The target was HicB, a bacterial antitoxin. Its binding site was a strongly acidic surface formed by helix, strand and loop residues, with hydrophobic side chains among the charges.

Target sequence: MKDVLTYKGFIGSVHFSAEDKVFHGKVKGIDDLVTFEGSTVEELIKAFHEEVDDYIKLCKEQSKEPLRSYKGSFNVRISPELHKKAVERARTLGITLNKLIQMAVEKETIGKD

Starting antibody Fv: VH: QVQLQESGPGLVKPSETLSLTCTVSGFSISFEKLHWVRQAPGKGLEWLGVIFPFGLTAYNTPFTSRLTISVDTSKNQFSLKLSSVTAADTAVYYCARSRARYFDHWGQGTLVTVSS VL: EIVLTQSPDFQSVTPKEKVTITCRASQSRPRNFHWYQQKPDQSPKLLIKHASQLLSGIPSRFSGSGSGTDFTLTINSLEAEDAATYYCQQAPGHLFTFGQGTKLEIK

This is the structural model for those sequences.
Amino acid sequence: MKDVLTYKGFIGSVHFSAEDKVFHGKVKGIDDLVTFEGSTVEELIKAFHEEVDDYIKLCKEQSKEPLRSYKGSFNVRISPELHKKAVERARTLGITLNKLIQMAVEKETIGKD
Amino acid sequence: QVQLQESGPGLVKPSETLSLTCTVSGFSISFEKLHWVRQAPGKGLEWLGVIFPFGLTAYNTPFTSRLTISVDTSKNQFSLKLSSVTAADTAVYYCARSRARYFDHWGQGTLVTVSS
Amino acid sequence: EIVLTQSPDFQSVTPKEKVTITCRASQSRPRNFHWYQQKPDQSPKLLIKHASQLLSGIPSRFSGSGSGTDFTLTINSLEAEDAATYYCQQAPGHLFTFGQGTKLEIK
Repeated sequence: MKDVLTYKGFIGSVHFSAEDKVFHGKVKGIDDLVTFEGSTVEELIKAFHEEVDDYIKLCKEQSKEPLRSYKGSFNVRISPELHKKAVERARTLGITLNKLIQMAVEKETIGKD
Repeated sequence: QVQLQESGPGLVKPSETLSLTCTVSGFSISFEKLHWVRQAPGKGLEWLGVIFPFGLTAYNTPFTSRLTISVDTSKNQFSLKLSSVTAADTAVYYCARSRARYFDHWGQGTLVTVSS
Repeated sequence: EIVLTQSPDFQSVTPKEKVTITCRASQSRPRNFHWYQQKPDQSPKLLIKHASQLLSGIPSRFSGSGSGTDFTLTINSLEAEDAATYYCQQAPGHLFTFGQGTKLEIK
């Protein structure tokens, strides 16, 4: 189980630093680095909310989408030899290259947090 | 070990553009919030602005029309341009890094004098 | 608009005495309130973050507190090396503001 905070569709990680005696985290799913800290759980949650609200406002002022978009389409570059093997394997299995790649990605990400 | 180092001309003529570069080491600027802060001789600290890794900026209100902060990730550097300078812009200029809205590392500062 | 007002602007102090510096913030946000020390011809150095959290390596004679919009930096037994200018800082909404500074000199 992962300790995370959620607010306005954003996810914040949660960690504790024993050396600094502080809770801290990062806002996930955004391009920029946005971090927050708190010495108590309540203070950490407040800090996370403030950081998200301020980031949304800053993005709006500069016409930037605050959250990354995952549309299921992306470009990759692989060796010509691997490309040929992937095409040949897909034909053998009777599926598209896209389907083969989807299966391979699913296999590598299944059960991994 | 995090280090920041300011560089640029120490003398700038009135009405021209002040241009400084901060070179960082011990971390990648692709993952950090970076700032310019200045201090006129005998005066207090004055925050100028911040740039985020992907180019979002926030500038102190008096400087919004004159100030540009930019990054060059290939050189691990970020820069300041302040246009239309006057003698009031004479100051020590610091680059700095922030964490959770406080500055954890500062450069040594560089004096820029605006004079004919 | 964010304004931080420190008091006093200047104080001549005797070693071993207690020194108190205050800062009035335009907003009550202790998590975004911090203290810095700047010695002559040096860069500022972070002393206290989040109003009261002393950084590692800073002497325990330094402490910070705050209530509402009033924040305090205390040096409980001044050492000669503490002669410096002290700044408070706040950063709501990614707009960073410093107080005007408090200069401490040794009598």

Residues were numbered sequentially along each chain, not by an antibody scheme. At the start, CDR-H2 lay against target Asp31, Asp32, Tyr55, Leu58, Gln62 and Lys64, while CDR-H3 and the light chain met target Glu37, Glu50, Glu51 and Asp54. All structures and effects on binding were computational predictions, not measurements.

## Step 1: heavy-chain 56

Introduced into the starting template, heavy-chain p.Leu56Tyr produced a predicted loss in binding. The leucine, in CDR-H2, had rested against target Tyr55, Leu58, Gln62 and Lys64. The variant could not be placed reliably, so a poor fit of the larger, more polar ring was only an inference.

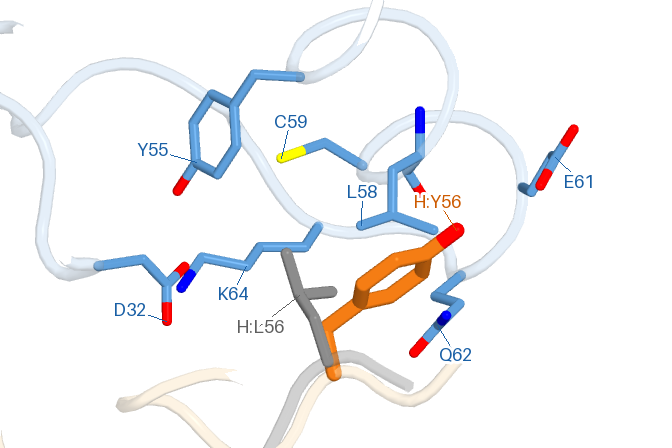
Heavy-chain p.Leu56Tyr laid onto the earlier pose, with the old side chain gray, the new one orange, and target residues including Tyr55, Leu58 and Gln62 blue. Dashes in these pictures mark polar contacts in a single prediction; a bond that most other predictions lack is treated as absent in the text.

## Step 2: heavy-chain 52, light-chain 53

Heavy-chain p.Phe52Leu/light-chain p.Gln53Met was a predicted improvement for binding and became the template. Leucine kept the phenylalanine's contacts with target Asp32 and Leu58 using less bulk. In CDR-L2, methionine settled against target Val22 and Ser39, which glutamine had only grazed. A less polar side chain plausibly suited that valine, but neither substitution was tested alone.

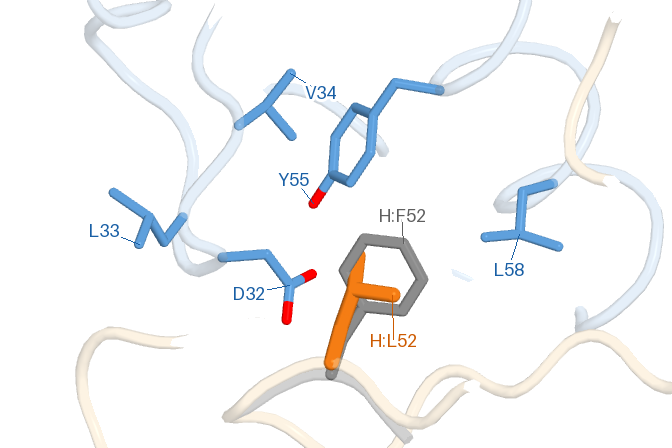
Heavy-chain p.Phe52Leu with target Asp32, Tyr55 and Leu58.

## Step 3: heavy-chain 54 and 55, light-chain 53

The heavy-chain p.Phe54Gly/p.Gly55Lys/light-chain p.Met53Val variant was modelled as affinity-enhancing and was carried forward. Glycine gave up ring packing against target Asp31 and Asp32 but kept the backbone hydrogen bond to Asp32, which the new lysine only brushed. Valine retained contact with target Val22, though not Ser39.

Elsewhere, heavy-chain Pro53 and Leu56 gained packing against target Leu33 and Asp32, respectively, and light-chain Lys49 formed a salt bridge with target Asp20. Together, the substitutions may have let neighbouring residues sit closer.

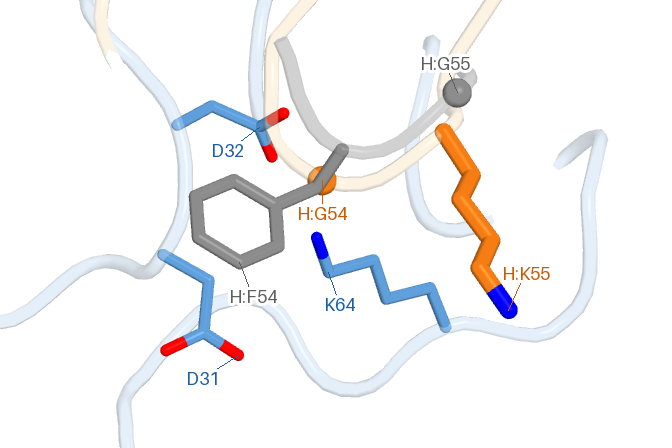
Heavy-chain p.Phe54Gly/p.Gly55Lys with target Asp31, Asp32 and Lys64.

## Step 4: heavy-chain 32 and 56

Heavy-chain p.Glu32Phe/p.Leu56Trp produced a large predicted loss in binding. In CDR-H1, phenylalanine only skimmed target Leu33, as glutamate had. Tryptophan lost the leucine's packing, the binder shifted, and the CDR-H2 backbone hydrogen bonds to target Asp32 and Gln62 disappeared. Alongside step 1, this suggested that heavy-chain position 56 accommodated large rings poorly.

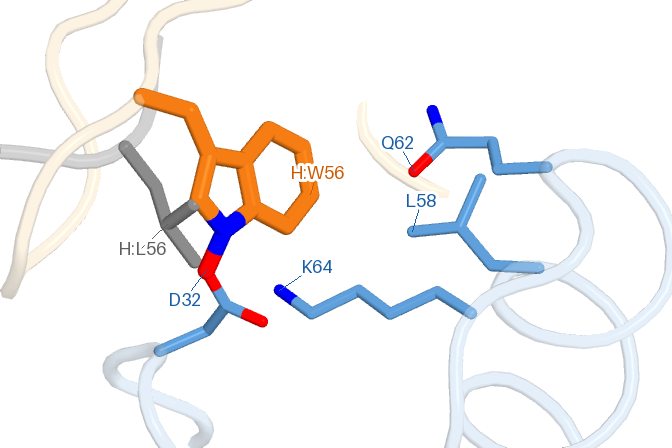
Heavy-chain p.Leu56Trp with target Asp32, Leu58 and Gln62, the old binder laid onto the new pose.

## Step 5: heavy-chain 100

Heavy-chain p.Ala100Gly was a computed setback for binding. This CDR-H3 residue kept its backbone hydrogen bond to target Thr35 but no longer lay against Phe36 and Glu37. The alanine methyl group probably filled a small space there, and glycine may also have loosened the loop.

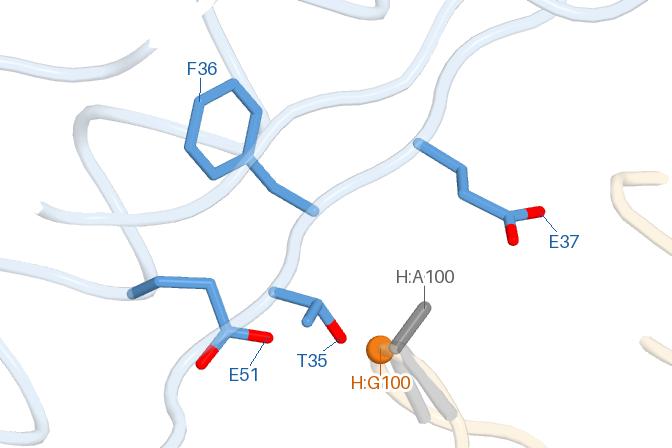
Heavy-chain p.Ala100Gly with target Thr35, Phe36 and Glu37.

## Step 6: heavy-chain 32, light-chain 53 and 94

The heavy-chain p.Glu32Val/light-chain p.Val53Lys/p.His94Ile variant was predicted to reduce affinity. Lysine traded packing against target Val22 for a hydrogen bond to Ser39, while the other new side chains kept their predecessors' contacts. Heavy-chain Ala100 lost its hold on target Thr35, Phe36 and Glu37 as heavy-chain Arg99 took over the Thr35 bond. That rearrangement may have been costly, but could not be traced to one substitution.

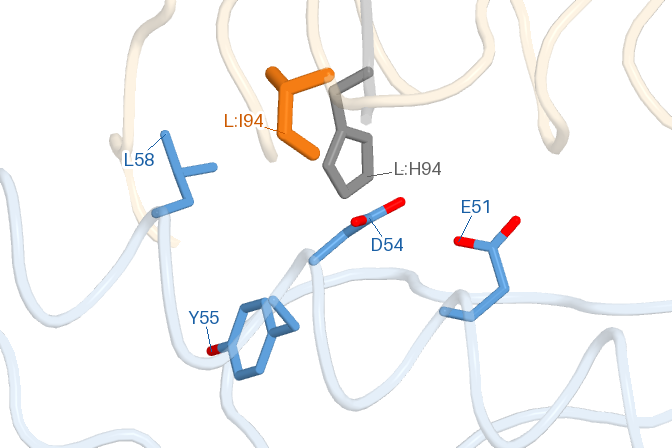
Light-chain p.His94Ile with target Asp54 and Leu58.

## Step 7: heavy-chain 100

In the template, heavy-chain p.Ala100Lys produced a large computed loss in binding. Despite its complementary charge, lysine lay against target Glu37 without a salt bridge and gave up the Thr35 and Phe36 contacts. Heavy-chain Tyr102 and light-chain Lys49 also lost their bonds to target Glu37, although light-chain Arg31 gained one. The long side chain probably crowded this cluster.

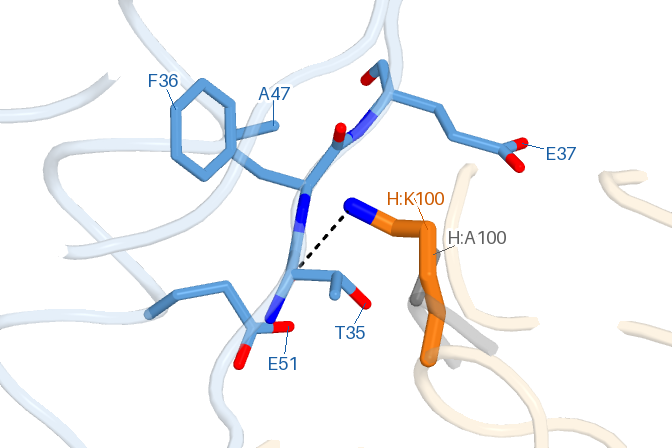
Heavy-chain p.Ala100Lys with target Thr35, Phe36 and Glu37.

## Step 8: heavy-chain 102

Heavy-chain p.Tyr102Arg was a major setback for predicted binding. A salt bridge to target Glu37 replaced the tyrosine's hydrogen bond and packing, while heavy-chain Ala100 lost contact with target Thr35 and Phe36. The ring may have positioned CDR-H3 in a way that flexible arginine could not.

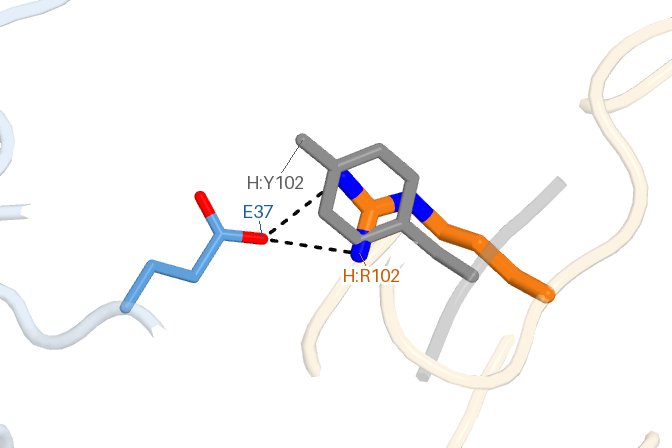
Heavy-chain p.Tyr102Arg with target Glu37.

## Step 9: heavy-chain 102, light-chain 94

The heavy-chain p.Tyr102Asn/light-chain p.His94Glu variant was modelled as affinity-reducing. The shorter asparagine lost target Glu37 and found no lasting partner. In CDR-L3, glutamate stayed against target Leu58 but lost Asp54 and brought negative charge near Glu51. Either lost contacts or repulsion could have been responsible.

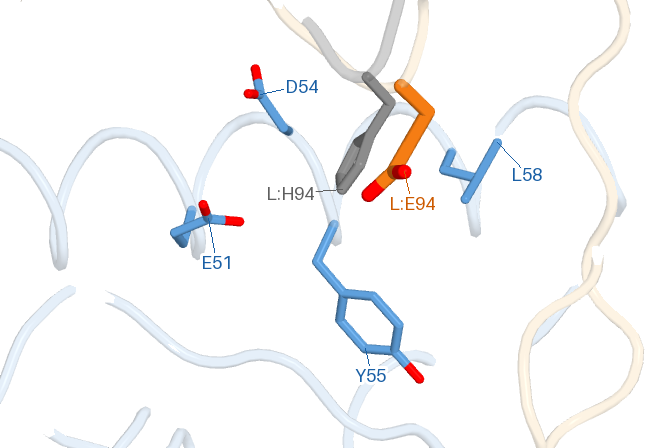
Light-chain p.His94Glu with target Glu51, Asp54 and Leu58.

## Step 10: heavy-chain 54, light-chain 49

Heavy-chain p.Gly54Asn/light-chain p.Lys49Tyr produced a steep drop in expected binding. Glycine had bonded to target Asp32 through its backbone, and the framework lysine had formed salt bridges with target Asp20 and Glu37. Neutral tyrosine could not supply those bridges, but without a dependable model of the complex the cause remained uncertain.

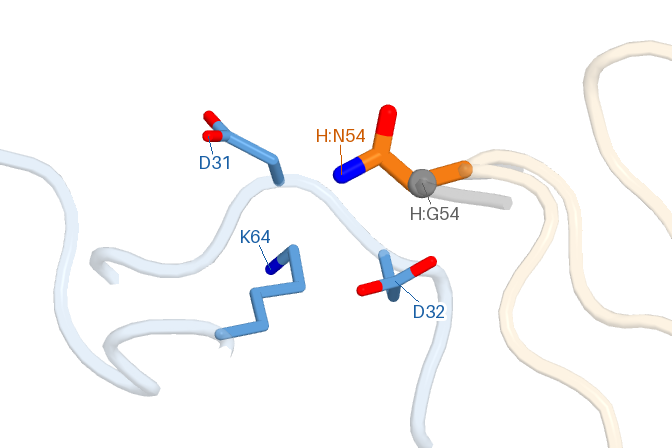
Heavy-chain p.Gly54Asn with target Asp31, Asp32 and Lys64.

## Step 11: heavy-chain 29

Heavy-chain p.Ile29Asp was a computed improvement for binding and joined the template. The CDR-H1 isoleucine had made no persistent target contact, whereas aspartate formed a salt bridge with target Lys26. Negative charge apparently helped because it faced a basic residue beside the acidic site.

Heavy-chain Lys33 also paired with target Glu51, and heavy-chain Glu32 and Leu52 gained packing against target Leu33 and Tyr55, respectively. The CDR-H2 packing gained in step 3 was lost.

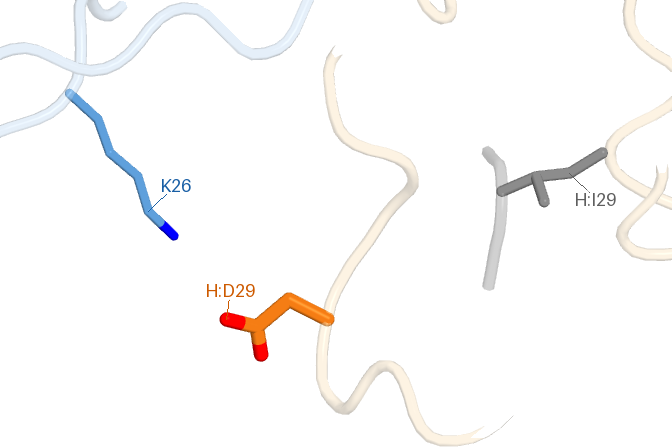
Heavy-chain p.Ile29Asp with target Lys26, the old binder laid onto the new pose.

## Step 12: heavy-chain 100, light-chain 93

The heavy-chain p.Ala100Phe/light-chain p.Gly93Ser variant lowered predicted affinity. Phenylalanine spread across target His24, Thr35, Phe36 and Glu37 but lacked alanine's backbone hydrogen bond, and heavy-chain Lys33 lost its bridge to target Glu51. Serine, like glycine, hardly reached target Asp54. Broader packing seemingly did not repay the disturbed polar contacts.

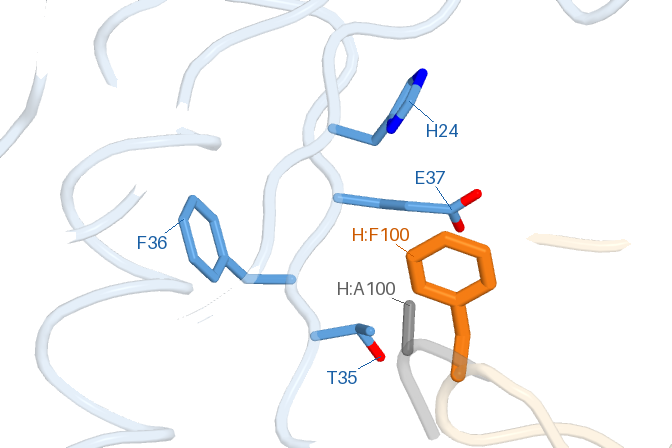
Heavy-chain p.Ala100Phe with target His24, Thr35, Phe36 and Glu37.

## Step 13: heavy-chain 54 and 100

Heavy-chain p.Gly54His/p.Ala100Tyr produced a large modelled loss in binding. Histidine added hydrogen bonds and packing at target Asp31 and Asp32. Tyrosine reached target His24 but forfeited the backbone bond to Thr35, and light-chain His94 lost its bond to the target Asp54 backbone. These contacts did not explain the size of the loss.

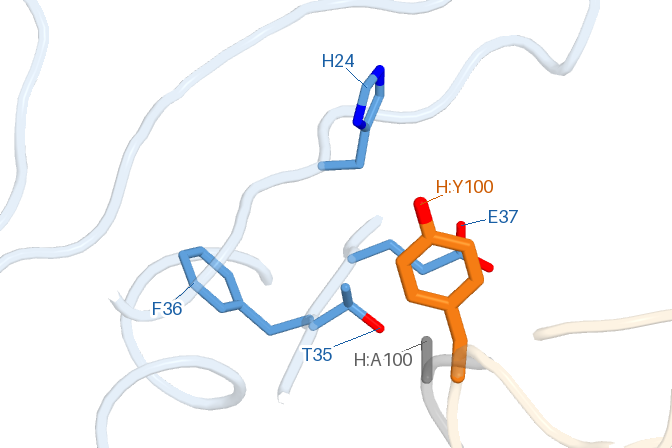
Heavy-chain p.Ala100Tyr with target His24, Thr35, Phe36 and Glu37.

## Step 14: heavy-chain 100

Heavy-chain p.Ala100Glu was a severe setback for predicted binding. Glutamate bonded to the backbone of target Glu37 but sat near its carboxylate and lost the Thr35 bond. Heavy-chain Tyr102 also lost its packing there. Repulsion probably compounded the poor fit of a larger side chain.

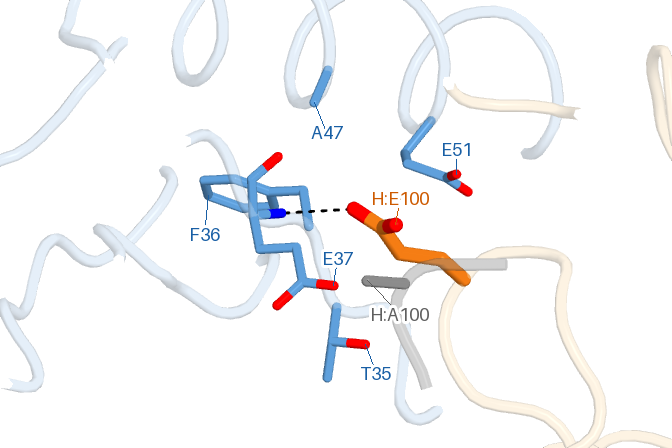
Heavy-chain p.Ala100Glu with target Thr35, Phe36 and Glu37.

## Step 15: light-chain 51

The light-chain p.Ala51Ile variant was computed to be roughly affinity-neutral and was not retained. Neither side chain at this CDR-L2 position engaged the target consistently, which likely explained the indifference.

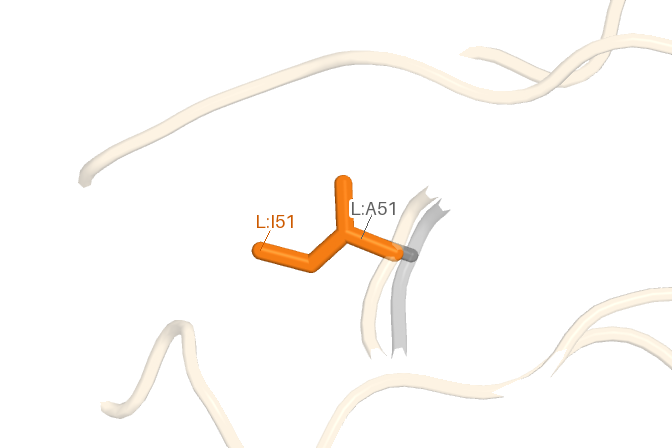
Light-chain p.Ala51Ile, with no target residue near enough to draw.

## Step 16: heavy-chain 53 and 54

Heavy-chain p.Pro53Met/p.Gly54Ala produced a predicted gain in binding and was kept. Proline had rested against target Asp32, whereas methionine made a backbone hydrogen bond to it, plausibly through the amide hydrogen that proline lacks. Alanine preserved glycine's bond to target Asp32 and added packing against Asp31. Their contributions were not separated.

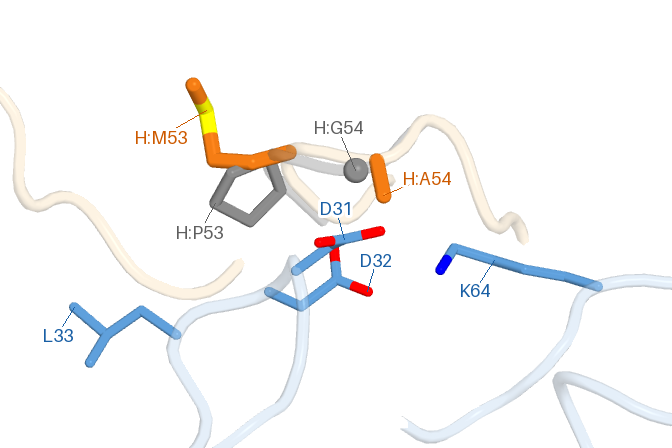
Heavy-chain p.Pro53Met/p.Gly54Ala with target Asp31, Asp32 and Leu33.

## Overall result

The step 16 design was the best of the series, with a confidently modelled interface and far better predicted binding than the start. It carried heavy-chain p.Ile29Asp/p.Phe52Leu/p.Pro53Met/p.Phe54Ala/p.Gly55Lys and light-chain p.Gln53Val.

Final sequence: VH: QVQLQESGPGLVKPSETLSLTCTVSGFSDSFEKLHWVRQAPGKGLEWLGVILMAKLTAYNTPFTSRLTISVDTSKNQFSLKLSSVTAADTAVYYCARSRARYFDHWGQGTLVTVSS VL: EIVLTQSPDFQSVTPKEKVTITCRASQSRPRNFHWYQQKPDQSPKLLIKHASVLLSGIPSRFSGSGSGTDFTLTINSLEAEDAATYYCQQAPGHLFTFGQGTKLEIK

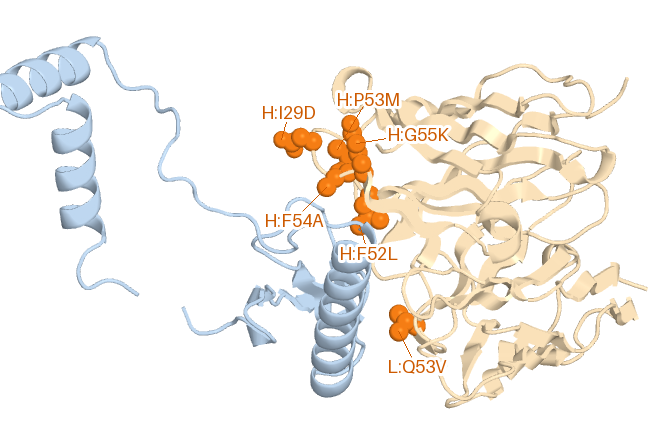
The final complex, with the target pale blue, the binder pale orange and side chains differing from the start as orange spheres.

## What the predictions favored

Along the target's Thr35 to Glu37 strand, the predictions favored alanine at heavy-chain 100, with heavy-chain Tyr102 and light-chain Lys49 and His50 surrounding target Glu37. In CDR-H2, they favored leucines at heavy-chain 52 and 56 against target Tyr55 and Leu58, backbone bonds from heavy-chain 53 and 54 to target Asp32, and a small side chain at heavy-chain 54, although much of that evidence came from combined substitutions.

Charges in the best model had specific partners: heavy-chain Lys33 and Arg101 met target Glu51, Arg101 also met target Asp54, and light-chain Arg31 met target Glu50. Aspartate was favored at heavy-chain 29, though its bridge to target Lys26 was not among the final contacts. The predictions argued against large rings at heavy-chain 56, resizing heavy-chain Ala100, placing acids against target acids, and trading a well-fitted side chain for positive charge simply because the site was acidic.